Editing a minibinder against a calponin-homology domain

The target, from a bilaterian calponin-homology (CH) domain-containing protein: MIQATMKTTSPALGVCAVVFLTTCSDLSFEKKDPLASLVKGGGSKRNALLKWCQNKTMGYKGIDITNFSSSWNDGLAFCALLHTYLGDKIPYDQLDSKDKRRNFSIAFEAAESAGIPSTLNVNELICLERPDWQSIMTYVTSIYKHFET

The starting minibinder, 75 residues long: QLRALVREHAYDNGIAETAEEVEEEEEEDDGGEDSPDFVFFLSNFQRFLKRHGYPPLSAADVRMVRRLYRRLARQ

Predicted complex (target, then binder):
């Protein structure tokens, strides 16, 4: 009933998203969740995406992806993941974990060249030992969506 | 300290809403099956510890990690 009035149209729908829908058109979102195909028989979408990152980057030196925060703080994990798709744009074997700005710039520029929007700020990232996991996961989700869906 | 590392790792994986200290539950480990999410968390935590030069977890350490994970995951 309220669901029916709120999704609507002109604006009614947007407003009606307030209580259960400040939570958004959740049903619609769930049907279009880019991570849905990763979940098999249990486990969270976050864990499924993390496992995907680990599997895709198997064999890459200098990284160990165990979370969506500190594992990404020198930019090498982004470079490794994107190198699996865009190897010609990322000189992975020449990267240095200490040159964080260069690593982030190479990764994000390569991703932008492929059509993945930049949602992370290099200047903020280089100052954070434990960057915001939600921001990292959102960006990694956009990589997955771009290449795997 | 190990408990602090567990909280930080849980926060960095979106398990806990805060990295701040929380009290452990009084409930004992009832011997039930570990969830797939906990098994994955523990595996990644052990890899994190190894990469950063910490000693491996004892059986008692694993039991403490399980109790704390259950508390944090309910937040």
């Amino acid at each position: 009933m309220i669901q029916a009035t709120m999704k609507t149209t002109s604006p009614a729908l947007g407003v009606c998203a307030v209580v259960f829908l400040t939570t958004c058109s959740d049903l619609s979102f769930e049907k279009k969740d880019p991570l849905a195909s990763l979940v098999k028989g249990g486990g969270s979408k976050r864990n499924a995406l993390l496992k995907w990152c680990q599997n895709k980057t198997m064999g890459y030196k200098g990284i160990d992806i165990t979370n969506f925060s500190s594992s990404w703080n020198d930019g090498l994990a982004f470079c490794a993941l994107l190198h699996t798709y865009l190897g010609d744009k990322i000189p992975y074997d020449q990267l240095d974990s200490k040159d964080k700005r260069r690593n982030f710039s190479i990764a994000f520029e390569a991703a932008e060249s492929a059509g993945i929007p930049s949602t992370l700020n290099v200047n903020e990232l280089i100052c954070l030992e434990r960057p915001d996991w939600q921001s990292i996961m959102t960006y990694v989700t956009s990589i997955y969506k771009h290449f795997e869906t | 300290q190990l408990r602090a590392l567990v909280r930080e790792h849980a926060y960095d994986n979106g398990i806990a809403e805060t990295a701040e200290e929380v009290e452990e539950e009084e409930e004992e480990d009832d011997g039930g099956e570990d969830s797939p999410d906990f098994v994955f968390f523990l595996s990644n935590f052990q890899r994190f510890l190894k990469r950063h030069g910490y000693p491996p977890l004892s059986a008692a350490d694993v039991r403490m990690v399980r109790r704390l994970y259950r508390r944090l995951a309910r937040q």

The site combines a helical stretch of the target (Arg46 to Gln54), the loop from Gly62 to Ser69, and a patch around Arg130 and Trp133. The binder meets it mainly with its first two helices. Every structure and binding effect here is inferred by computation, and none is measured. Each mutant is built on the best design so far, the current lead, and compared with it.

With G14K and I15Q in place, predicted binding falls sharply. In the loop after helix 1, the binder's Gly14 hydrogen-bonds through its backbone to the target's Arg46, which Ile15 only grazes. The mutant finds no convincing pose. Lysine may crowd the turn or repel the arginine, though the two edits can't be separated.

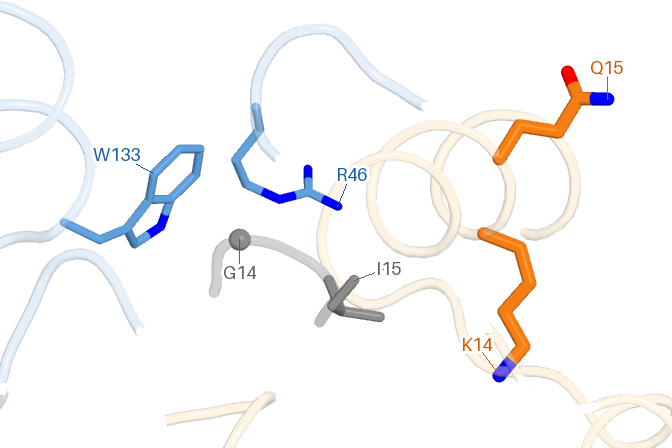
G14K and I15Q overlaid on the lead's pose near Arg46 and Trp133, with old side chains gray, new ones orange and target residues blue. In every panel, a dashed line is a polar contact in that particular model; the text goes by what most predictions agree on, which may be fewer bonds.

Should Y11H and R47L be adopted, the target is expected to be held far more weakly. The binder's Tyr11 brushes the target's Arg130 and Trp133, while Arg47, on helix 2, forms a salt bridge with target Asp64 and rests on Thr66. Leucine cannot supply that charge, which may be why no reliable pose emerges.

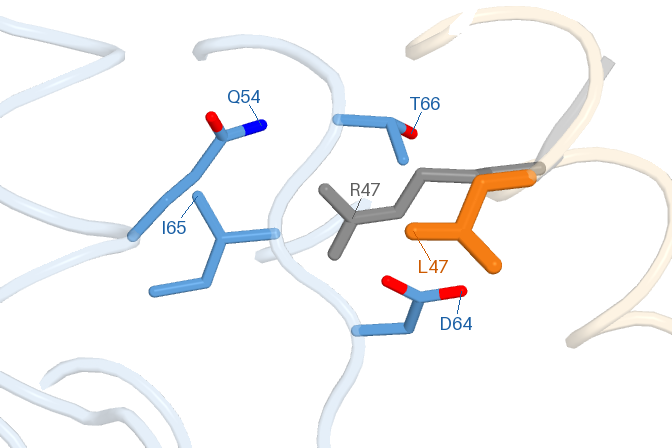
R47L overlaid on the lead's pose, with target Gln54, Asp64, Ile65 and Thr66.

For the E8D and E27G mutant, the computed verdict is an improved binder. On helix 1, Glu8 lies against the target's Arg130, and the shorter Asp8 keeps that contact while adding a salt bridge. Loop position 27 makes no lasting contact either way, so the bridge is the likelier cause. Both edits join the lead.

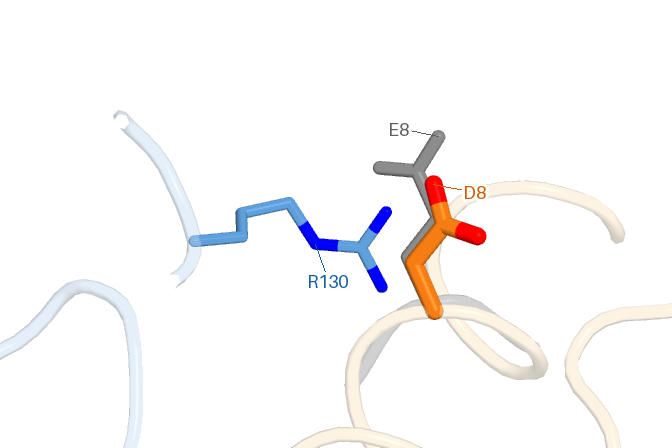
E8D beside target Arg130.

With N13G and R51S, the modelled interaction loses much of the lead's strength. The binder's Asn13 touches the target's Asn67 and bonds through its backbone to Arg46. On helix 2, Arg51 hydrogen-bonds to the backbone of target Gly62 and leans on Ile63 and Asp64. Both replacements are much smaller, and the pose becomes uncertain.

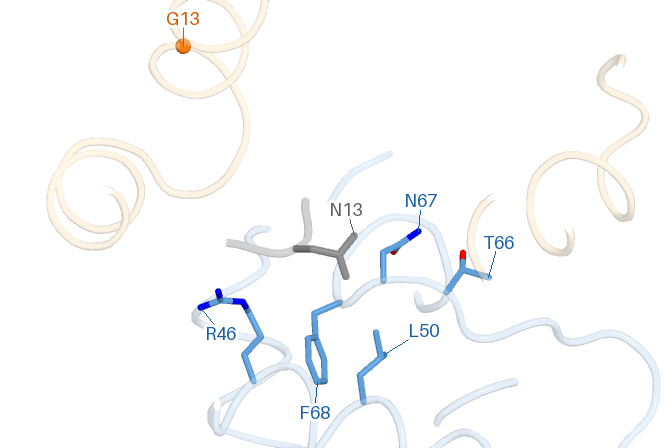
N13G overlaid on the lead's pose, with target Arg46, Leu50 and Thr66 to Phe68.

With D8W and D12Y in place, predicted binding drops steeply. Both binder aspartates form salt bridges with the target's Arg130, and Asp12 also touches Ser69 and bonds backbone to backbone with Phe68. Aromatic rings remove both charges and add bulk, a plausible reason the mutant doesn't dock convincingly.

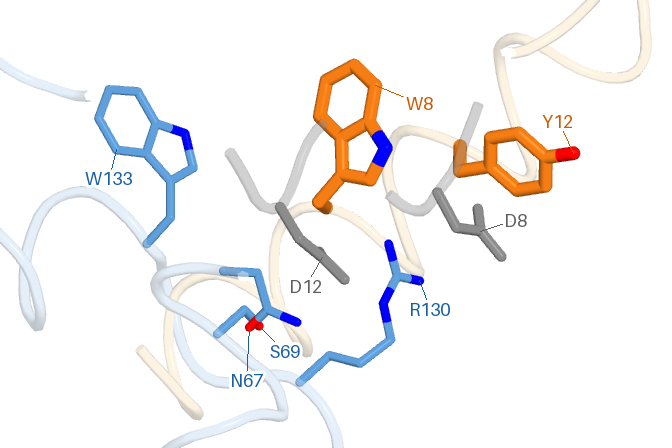
D8W and D12Y overlaid on the lead's pose, with target Asn67, Ser69, Arg130 and Trp133.

Adopt F40V, and the target is expected to be held much more loosely. The binder's Phe40, on helix 2, lies across Asn47, Leu50, Lys51 and Gln54 of the target helix. Valine is probably too small to cover that surface, and this edit alone leaves no dependable pose.

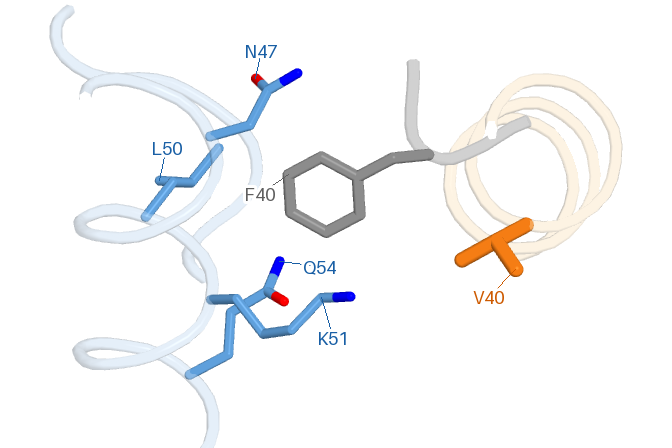
F40V overlaid on the lead's pose, with target Asn47, Leu50, Lys51 and Gln54.

For G14V, the computed verdict is a badly impaired binder, with no clear placement on the target. The binder's Gly14 reaches target Arg46 through its backbone, so the trouble may be geometric. Glycine adopts backbone angles at helix ends that branched valine resists.

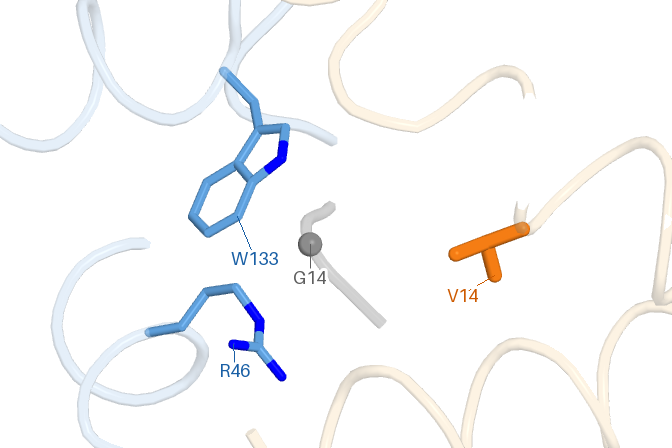
G14V overlaid on the lead's pose, with target Arg46 and Trp133.

The E23D and R51L mutant is predicted to lose a great deal of strength against the lead, and its pose is unresolved. The binder's Glu23 sits in a loop without stable target contact, so suspicion falls on position 51. Leucine's side chain cannot replace arginine's hydrogen bond to the target's Gly62 backbone.

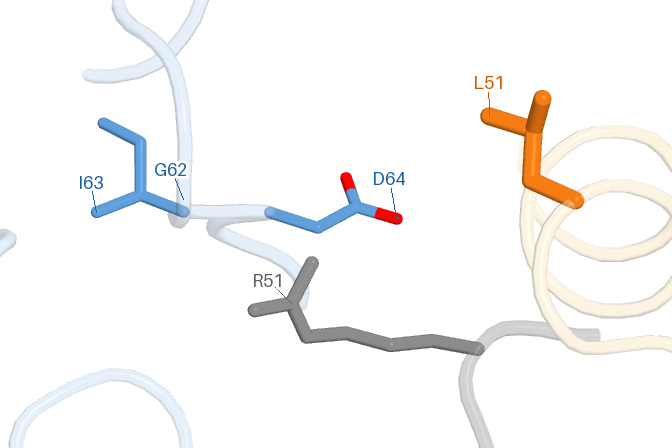
R51L overlaid on the lead's pose, with target Gly62, Ile63 and Asp64.

With I15Y and R47K, modelled binding falls a long way, and no trustworthy pose remains. Lysine keeps the charge that binder Arg47 offers target Asp64, but has less reach and lacks the flat guanidinium group. That could matter, or the bulky Tyr15 could disturb the turn beside target Arg46.

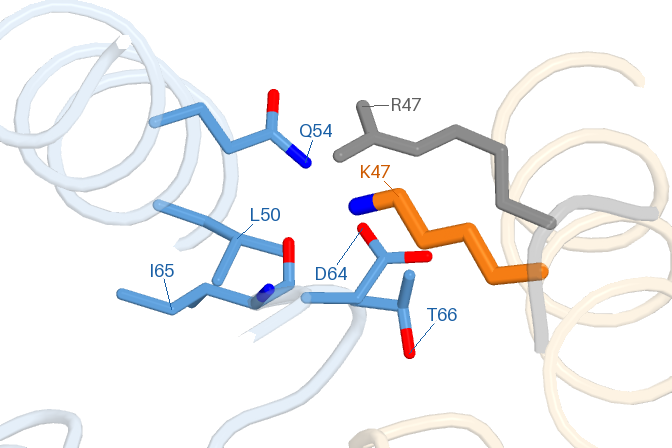
R47K overlaid on the lead's pose, with target Leu50, Gln54 and Asp64 to Thr66.

Should N44Q be adopted, the predicted hold on the target becomes far weaker. The binder's Asn44, on helix 2, hydrogen-bonds to target Gln54 and sits against Thr66. Glutamine offers the same amide one carbon farther out, yet the pose dissolves into uncertainty, suggesting a fit sensitive to length.

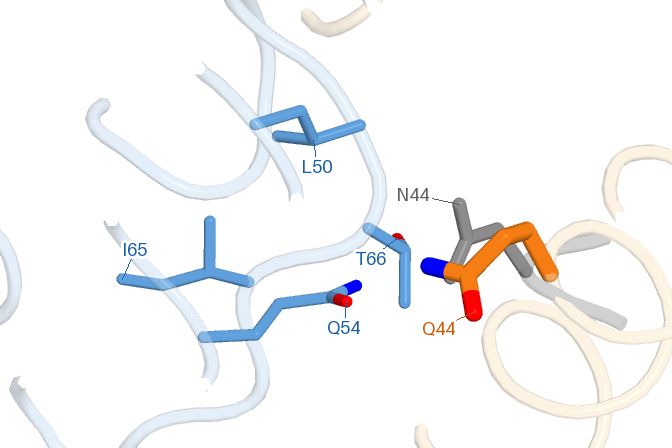
N44Q overlaid on the lead's pose, with target Leu50, Gln54, Ile65 and Thr66.

The computed verdict on D12F with F40T is a severely impaired binder that never settles on the site. Phe12 cannot form aspartate's salt bridge to target Arg130, and Thr40 offers the target helix no ring. Since valine at 40 is damaging by itself, the similarly sized threonine could be enough.

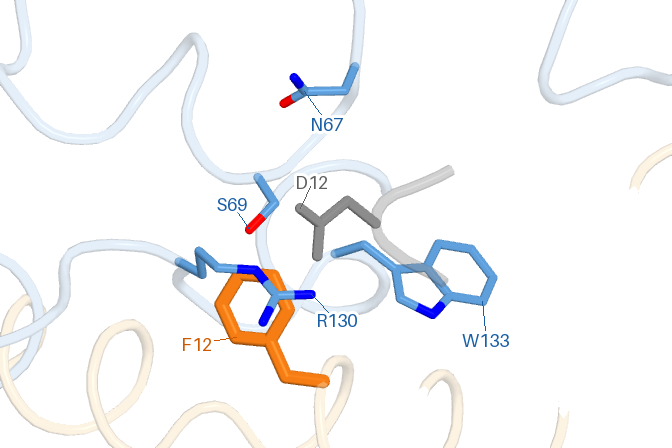
D12F overlaid on the lead's pose, with target Asn67, Ser69, Arg130 and Trp133.

With N13V and G14L, the predicted interaction is much weaker than the lead's and has no well-defined pose. Both original binder residues bond through their backbones to target Arg46. Greasy side chains may distort this turn, consistent with the other replacements of Gly14.

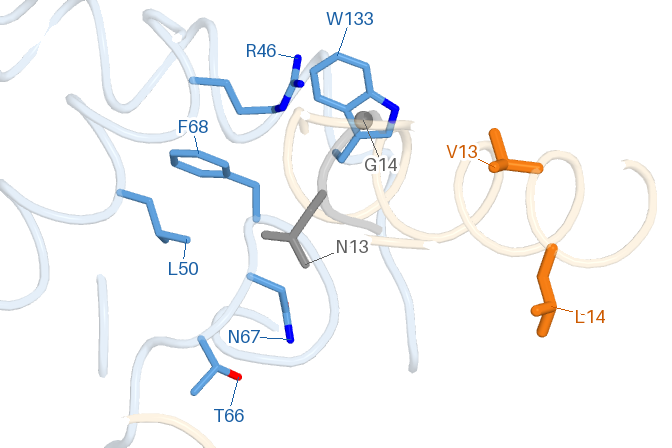
N13V and G14L overlaid on the lead's pose, with target Arg46, Leu50, Thr66 to Phe68 and Trp133.

With A59K in place, predicted binding rises. Binder position 59 is on helix 3, and neither alanine nor lysine keeps contact with the target, so the contacts don't explain the gain. The edit is carried forward.

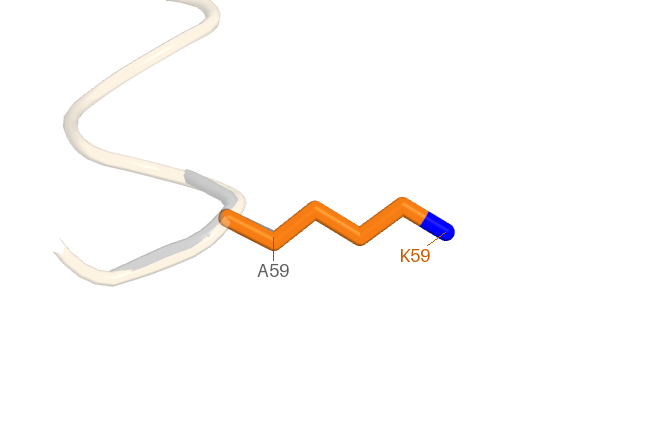
A59K, with no target residue close enough to draw.

Should Q1S and H9F be adopted, the target is expected to be held more tightly. In the current lead, the binder's His9 rests on target Thr66 and hydrogen-bonds to its backbone. Phe9 gives up that bond but spreads across both Thr66 and Asn67. Position 1 stays clear of the interface, so the broader packing probably accounts for the gain. Both edits are kept.

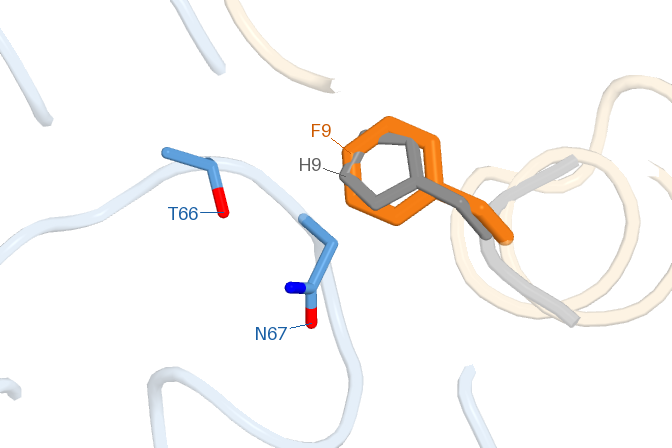
H9F beside target Thr66 and Asn67.

For G14V with I15Y, the computed verdict is a much poorer binder. The mutant docks, but both new residues lose touch with target Arg46. Binder Asp8 also loses packing on Arg130, Phe9 leaves Asn67, and Tyr11 loses the backbone bond it makes to Trp133 in the current lead. New contacts, from Asp12 to target Asn67 and Ser70 and from Asp37 to target Gly43, apparently don't compensate.

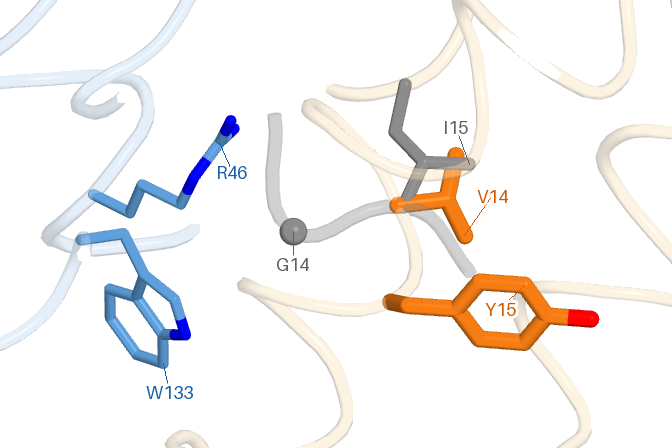
G14V and I15Y near target Arg46 and Trp133.

The F9I mutant is predicted to lose much of the lead's strength, leaving its pose in doubt. Isoleucine is hydrophobic too, but its branched shape probably cannot lie along target Thr66 and Asn67 as the flat rings of phenylalanine and histidine can.

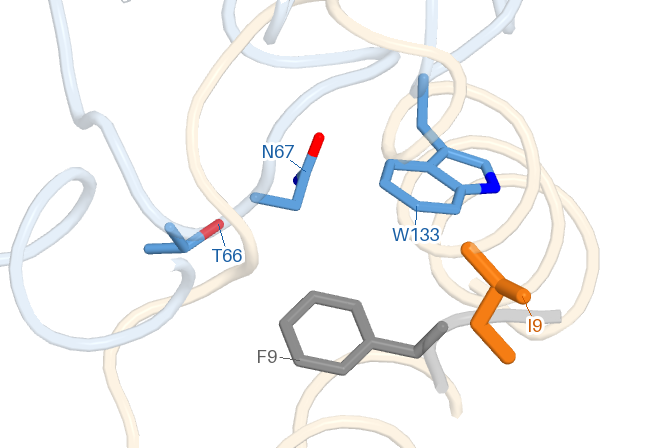
F9I overlaid on the lead's pose, with target Thr66, Asn67 and Trp133.

With D37Q in place, predicted binding stays about level. The binder's Asp37, on helix 2, hydrogen-bonds to target Asn47, whereas Gln37 only skims it. That bond seems to contribute little, and the lead keeps its aspartate.

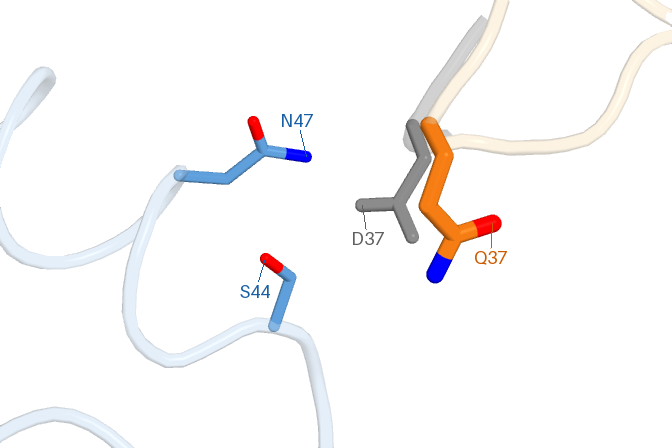
D37Q near target Ser44 and Asn47.

Adopt Y11M and R51H, and the modelled grip on the target weakens greatly. Binder Met11 scarcely reaches target Trp133, where tyrosine packs and makes a backbone bond. His51 loses the bond to target Gly62 and just grazes Asp64. The pose shifts: Phe9 leaves Asn67, and Asp12 and Asn13 lose their bonds to the backbones of target Phe68 and Thr66, although Asp37 gains one to that of Ser44. Either edit could be responsible.

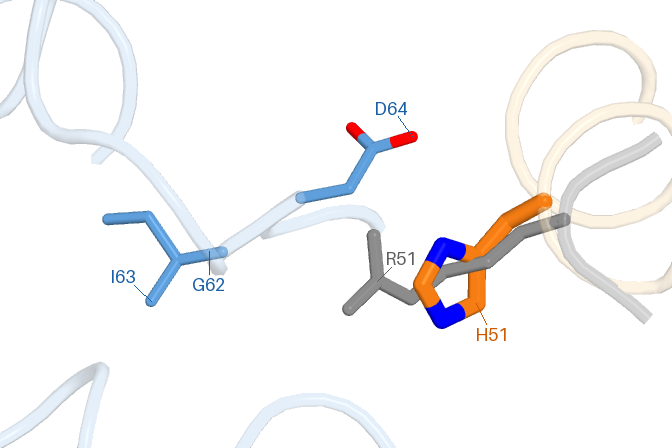
R51H near target Gly62, Ile63 and Asp64.

The best design overall carries Q1S, E8D, H9F, E27G and A59K. It is predicted to bind far better than the start, with a confidently modelled interface.

Its sequence: SLRALVRDFAYDNGIAETAEEVEEEEGEDDGGEDSPDFVFFLSNFQRFLKRHGYPPLSKADVRMVRRLYRRLARQ

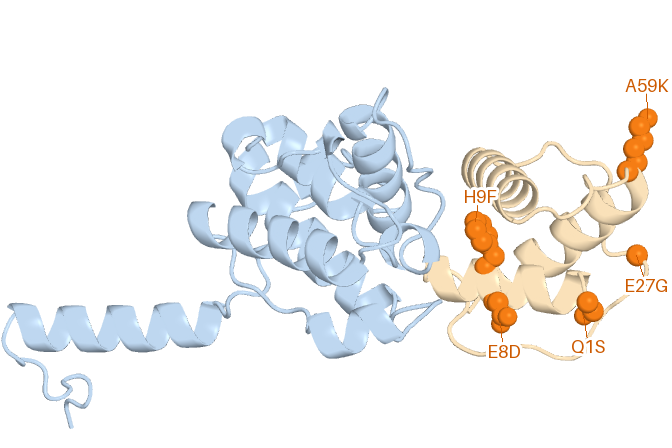
The final complex, with the target pale blue, the binder pale orange and side chains changed from the start as orange spheres.

On the binder's helix 1, the predictions favor aspartates at 8 and 12 for the target's Arg130, a flat ring at 9, preferably phenylalanine, over Thr66 and Asn67, and tyrosine at 11 against Trp133. At the helix's end, they favor Asn13 and Gly14, whose backbones meet target Arg46. On helix 2, they favor a broad aromatic at 40 across the target helix, a short amide at 44 for Gln54, and arginines at 47 and 51 for Asp64 and the Gly62 backbone. Position 37 is more forgiving.

The evidence is firmest at 9, 14, 40 and 44, where single edits were tested, while the other main preferences rest on paired edits. The predictions argue against adding a side chain at 14, swapping the rings at 9 or 40 for small branched groups, lengthening 44, or removing the charges that pair with the target's Arg130 and Asp64.